The target was a bacterial protein annotated as a periplasmic or secreted lipoprotein: MKPISGKELSRAVERRGWELLRVAGSHHIYGKQGSVVRLSIPIHGNTPLKTGLLRHLMKMAEVGEDEI

The starting binder was a nanobody, numbered sequentially rather than by an antibody scheme: EVQLVESGGGLVQPGGSLRLSCAASGFTFSDYLMSWVRQAPGKGLEWVATIRAFGSRAYYVDSVKGRFTISRDNAKKSLYLQMNSLRAEDTAVYYCARESDAGIYWSALEAILHRGQGTLVTVSS

Predicted starting complex, target first:
């Protein structure tokens, strides 16, 4: 799995229709039209997300590895 | 203390319209995402709509999109739900809810720590 930052993941989920709902400290909270699900993406400059966290967020956002 | 008081429920015919209101107090209303959720008789809670703290950007469950409009007035600390083209399946107790953050990912339903007592909407002939 390619290591990517929270900023890169944010762009990928935005392409899948997720939109920023609010900012809570370093965390950007996303929602999507028609979905009850919320995502919390940590933003720390260009620091890559931990692989486990990235995998969970991609699964919930329905983002494939070919989209990052 | 956080208080949310819903009103505007009632009996309405299919195809009709109804406007729900929610008066909020005890917190900085403009800082929070606000949602409507509902519970049909004998069923679990269903998320209906969410509106961001500022602006008019809103999000809906697919079954109500195009028929329901969520809005807020931060100066009046009030949340609204305009319900048009009502159907029998919209019959439920409707709750005004303040959303909290709940981890890495969550359902909006898991984030509602505060909600009112609800207002009943019955859609029947």
């Amino acid at each position: 799995m390619k290591p990517i930052s929270g900023k890169e993941l944010s762009r990928a989920v935005e392409r899948r229709g997720w939109e920023l709902l609010r900012v809570a400290g370093s965390h950007h909270i996303y929602g999507k039209q028609g979905s009850v699900v919320r995502l919390s993406i940590p933003i720390h400059g260009n620091t890559p997300l931990k692989t486990g966290l990235l995998r969970h967020l991609m699964k919930m956002a329905e983002v494939g590895e070919d989209e990052i | 203390e956080v208080q949310l008081v819903e009103s505007g429920g009632g009996l309405v015919q299919p195809g009709g319209s109804l406007r729900l209101s929610c008066a909020a107090s005890g917190f900085t209303f403009s800082d929070y995402l606000m949602s409507w959720v509902r519970q049909a008789p004998g069923k679990g809670l269903e998320w209906v709509a969410t509106i961001r703290a500022f602006g008019s950007r809103a999000y809906y469950v697919d079954s109500v999109k195009g028929r329901f409009t969520i809005s807020r007035d931060n100066a009046k600390k009030s949340l609204y739900l305009q319900m048009n083209s009502l159907r029998a399946e919209d019959t439920a107790v409707y709750y005004c809810a303040r959303e909290s953050d709940a981890g890495i990912y969550w359902s909006a339903l898991e984030a509602i720590l505060h909600r009112g007592q609800g207002t009943l909407v019955t859609v029947s002939s």

The site spanned target strands bearing E19, L21, R22, I29 and S40, a loop from Q33 to R38, and a helical surface from L53 to M60. The binder's CDR1 and CDR2 met around target L21, its framework touched the loop, and its CDR3 reached from strands to helix. Every structure here, and every judgment of whether a swap strengthened, weakened or preserved binding, was computed rather than measured.

## Mutant 1: L33W

Predicted engagement of the target waned with L33W. In CDR1, leucine had rested against target L21 and R22. With tryptophan, the binder could not be placed reliably, perhaps because the indole was too bulky.

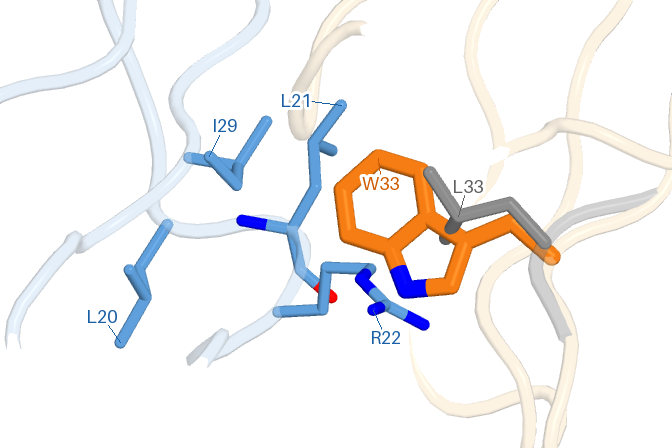
L33W is overlaid on the earlier pose, with the old side chain gray, the new one orange, and target L20, L21, R22 and I29 blue. Dashes in these pictures mark polar contacts in a single prediction; a bond that most other predictions lack is treated as absent in the text.

## Mutant 2: L33Y

Once L33Y was introduced, the nanobody became a weaker predicted binder. Its position on the target was again uncertain. Both aromatic swaps suggested that the space beside target L21 and R22 suited the smaller leucine.

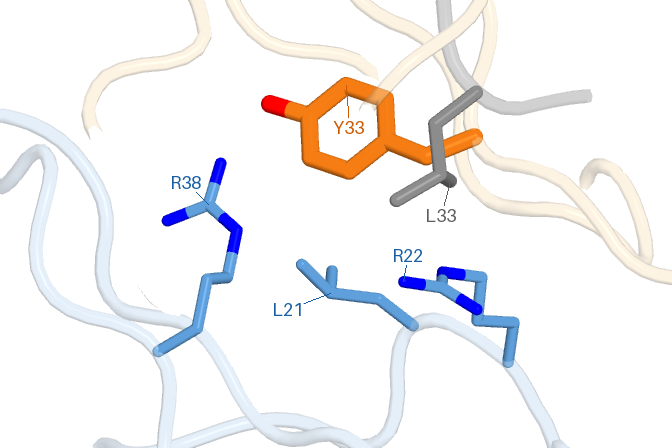
L33Y is shown with target L21, R22 and R38.

## Mutant 3: E99D

Relative to the running best, still the starting design, E99D lowered predicted affinity. This CDR3 glutamate had formed a salt bridge with target R38, and the mutant had no dependable binding geometry. Aspartate kept the charge but, being one carbon shorter, may have lacked the reach.

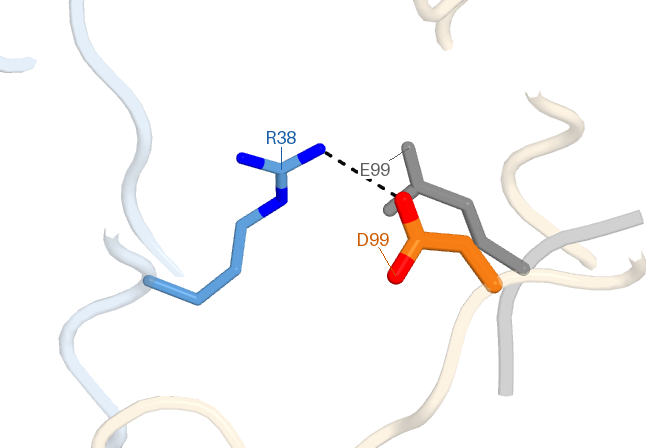
E99D is shown with target R38.

## Mutant 4: Y105W

The computed verdict on Y105W was a roughly equivalent binder. In CDR3, tyrosine had lain against target L39 and M60, while tryptophan retained only M60. Either ring apparently suited this hydrophobic patch, and the running best kept tyrosine.

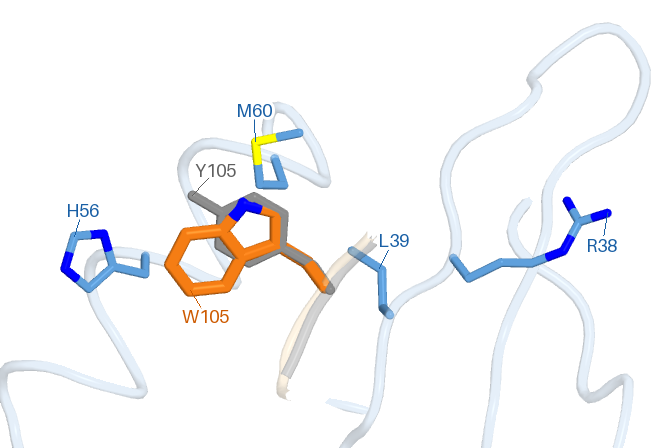
Y105W is shown with target R38, L39, H56 and M60.

## Mutant 5: E99Y

The E99Y swap hurt predicted binding. A neutral ring could not reproduce glutamate's salt bridge with target R38, and no trustworthy pose emerged. Together with E99D, this suggested that both charge and length mattered.

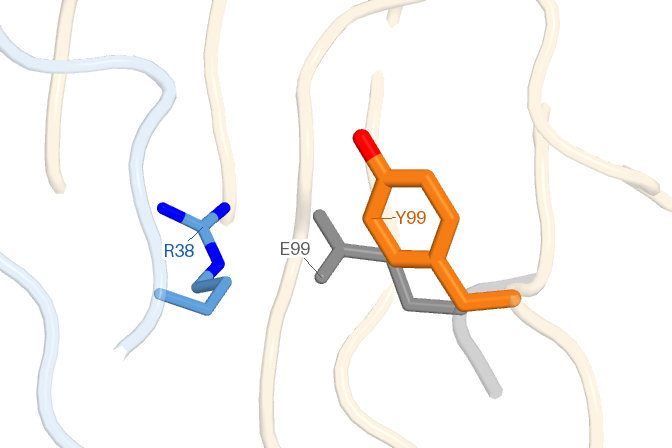
E99Y is overlaid on the earlier pose beside target R38.

## Mutant 6: R52L

Against the target, the R52L form was predicted to perform far better than the running best, and replaced it. In CDR2, arginine had touched target L21 and hydrogen-bonded to the backbone of target L20. Leucine kept only the L21 contact, a natural hydrophobic pairing.

Elsewhere, the backbones of binder A58 and S100 gained hydrogen bonds to target Q33 and R22, respectively, and binder D101 lost its salt bridge to that arginine. Binder I104 traded contact with target L53 and a backbone bond with target S40 for contact with target H27. The benefit may therefore have come partly from CDR3 settling differently.

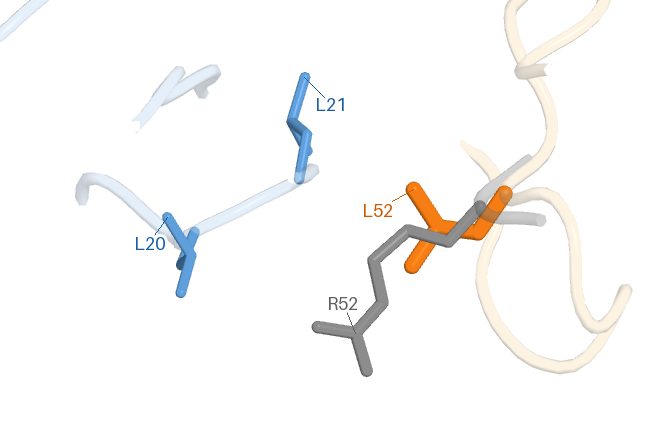
R52L is shown with target L20 and L21.

## Mutant 7: S100E

Modelled engagement fell sharply when S100E was added to the R52L design. Serine's backbone had bonded to target R22, whereas glutamate found no lasting partner. Binder Y105 lost its packing against target I29 and R38, while the D101 salt bridge and I104 backbone bond returned, suggesting that CDR3 had slipped toward its starting arrangement.

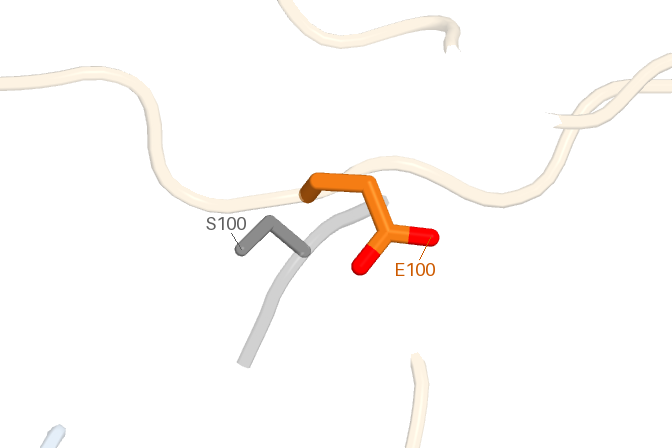
S100E is shown with no target residue near enough to draw.

## Mutant 8: Y105R

With Y105R in place, the nanobody was expected to bind more weakly. In the running best, tyrosine now lay against target R22, I29 and R38, hydrogen-bonding to R22 and, through its backbone, to target S40. Arginine touched only target H56, plausibly because the target's arginines repelled it.

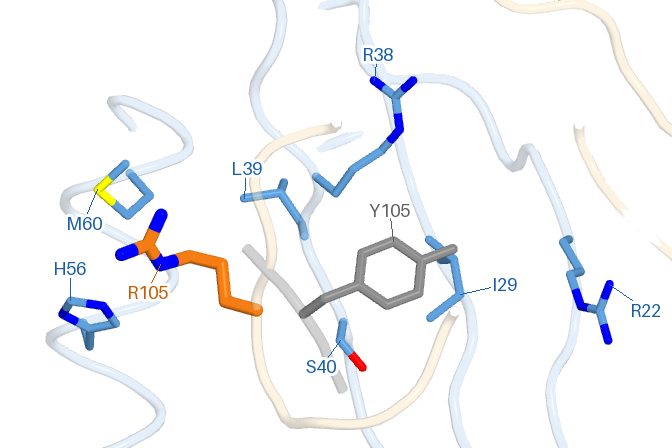
Y105R is shown with target residues including R22, I29, R38 and H56.

## Mutant 9: Y105W

With the R52L design as the baseline, Y105W greatly lowered predicted affinity. Tyrosine's network around target R22, I29 and R38 gave way to an unresolved pose. The same swap had been tolerated at the start, so tyrosine's new surroundings seemed more selective.

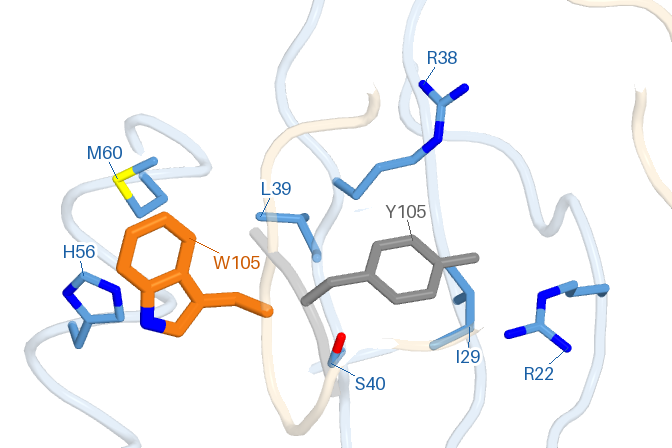
Y105W is overlaid on the earlier pose among target residues including R22, I29, R38 and S40.

## Mutant 10: W106Y

For W106Y, the prediction was an impaired binder. In the running best, this CDR3 tryptophan leaned on target helix residues L53, H56 and L57. Tyrosine preserved the backbone bond with target R38 but exchanged L53 for M60, and binder Y105 lost its bond to target S40. The smaller ring probably covered the helix less well.

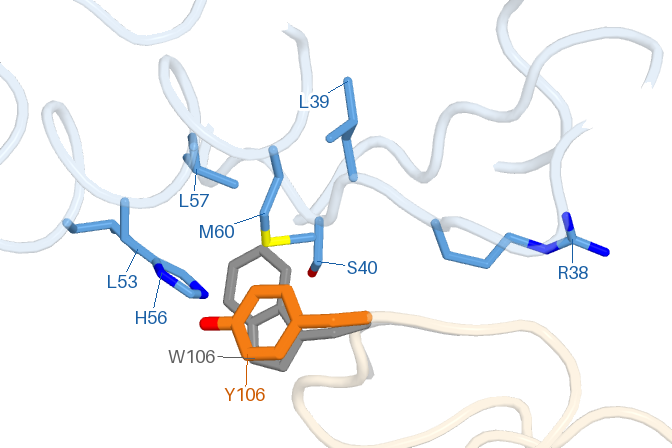
W106Y is shown with target residues including L53, H56, L57 and M60.

## Mutant 11: R57N

The R57N swap weakened computed binding. This CDR2 arginine had made a salt bridge with target E19 and a hydrogen bond to the backbone of target L20. Asparagine held neither, presumably because it was shorter and uncharged.

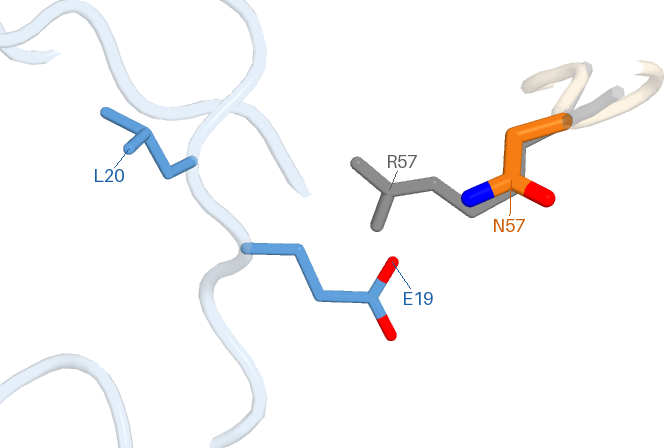
R57N is shown with target E19 and L20.

## Mutant 12: I104Q

The I104Q form outperformed the running best in predicted binding and was carried forward alongside R52L. Isoleucine in CDR3 had touched target H27, while glutamine rested against target S40. A polar amide may have suited the neighbourhood of that serine, although it made no steady hydrogen bond.

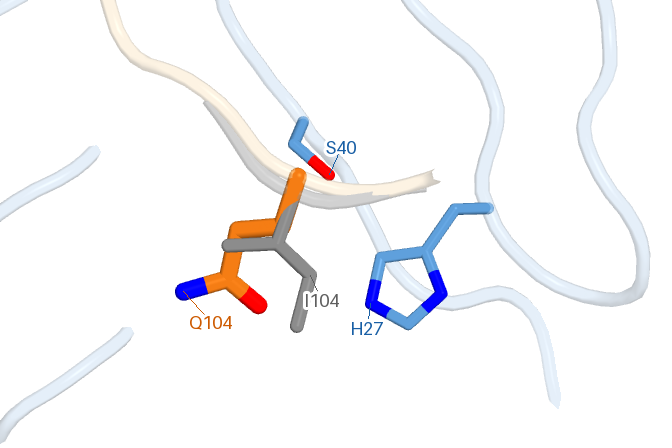
I104Q is shown with target H27 and S40.

## Mutant 13: Y105W

Predicted engagement dropped steeply when Y105W was added to R52L+I104Q. Tyrosine had hydrogen-bonded to target R22 and nestled among target R22, I29 and R38, but tryptophan merely grazed target R38 and S40. Binder Q104 lost its S40 contact, although the backbone of binder G103 gained a bond to target H27. The larger ring apparently could not occupy tyrosine's niche.

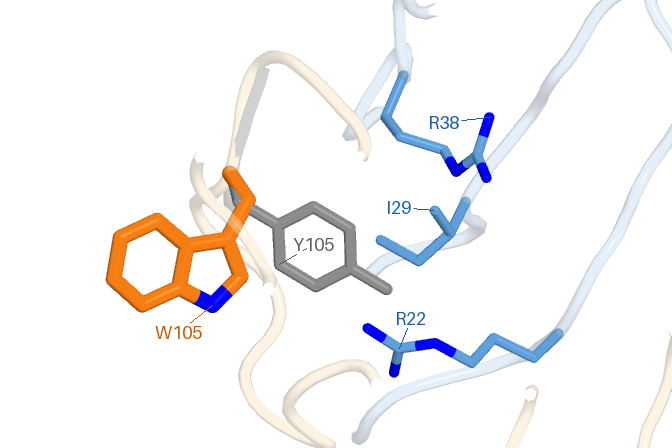
Y105W is shown with target R22, I29 and R38.

## Mutant 14: F54D

Once F54D was introduced, the nanobody became a tighter predicted binder, and the swap joined the running best. Neither residue at this CDR2 position touched the target consistently, so contacts did not explain the gain. Longer-range attraction to the target's basic residues was one possibility.

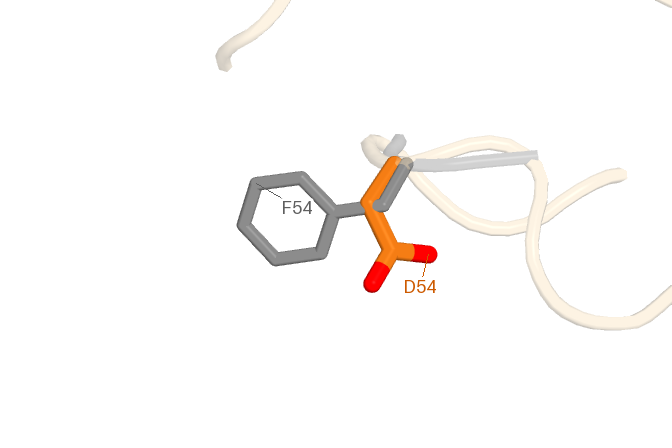
F54D is shown with no target residue near enough to draw.

## Mutant 15: Q104S

Compared with R52L+F54D+I104Q, Q104S lowered predicted affinity by a wide margin. Glutamine's packing against target S40 was replaced by a bond between the two backbones. Binder A58 also lost its bond to target Q33, which binder K65 now touched. The same S40 backbone bond had appeared in the start and in S100E, so it may have marked a less favorable CDR3 arrangement.

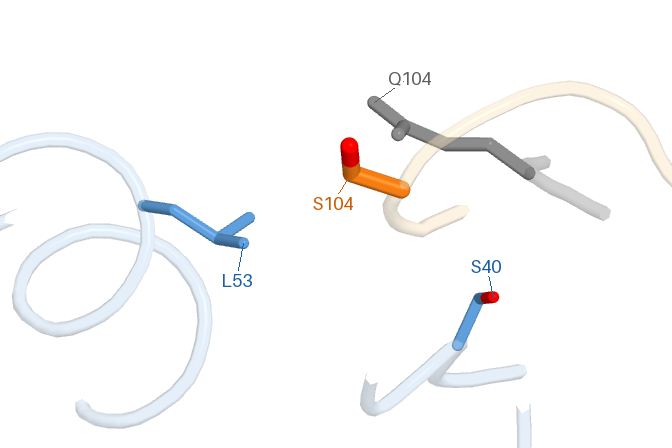
Q104S is shown with target S40 and L53, with the old binder overlaid on the new pose.

## Mutant 16: A102W

The computed verdict on A102W was a poorer binder. This CDR3 position kept its backbone bond to target R22, but binder Q104 and Y105 lost their packing against target S40 and R22, respectively. The added bulk probably disturbed these neighbours.

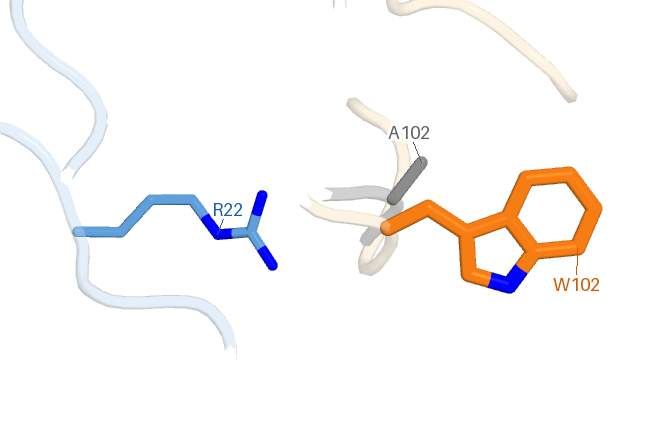
A102W is shown with target R22.

## The final design and what the target favored

The overall best was R52L+F54D+I104Q, predicted to bind far better than the start through a confidently modelled interface: EVQLVESGGGLVQPGGSLRLSCAASGFTFSDYLMSWVRQAPGKGLEWVATILADGSRAYYVDSVKGRFTISRDNAKKSLYLQMNSLRAEDTAVYYCARESDAGQYWSALEAILHRGQGTLVTVSS

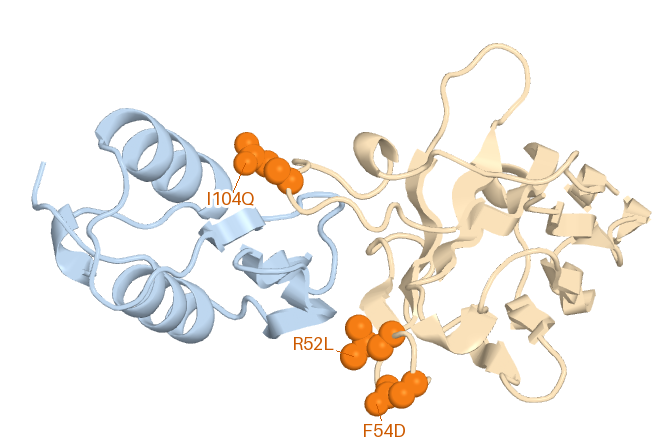
The final complex is shown with the target pale blue, the binder pale orange, and the side chains changed by R52L+F54D+I104Q as orange spheres.

Around target L21, the predictions favored compact hydrophobic side chains, with leucine at binder positions 33 and 52. They also favored long, complementary charges: binder R57 for target E19, and binder E99 for target R38. Binder W47, T50, Y59, Y60 and residues 107 to 109 lined the target loop, but their preferences went untested.

In CDR3, the favored arrangement had the backbone of residues 100 to 102 bonding to target R22, with small side chains at 100 and 102. It placed glutamine at 104 against target S40, tyrosine at 105 among target R22, I29 and R38, and tryptophan at 106 on the target helix. Away from the contacts, aspartate was preferred to phenylalanine at binder position 54.

The predictions argued against aromatic rings at binder position 33, shorter or neutral residues at 57 and 99, glutamate at 100, bulk at 102, serine at 104 and a smaller ring at 106. Once binder Y105 sat beside the target's arginines, they favored keeping it over either arginine or tryptophan.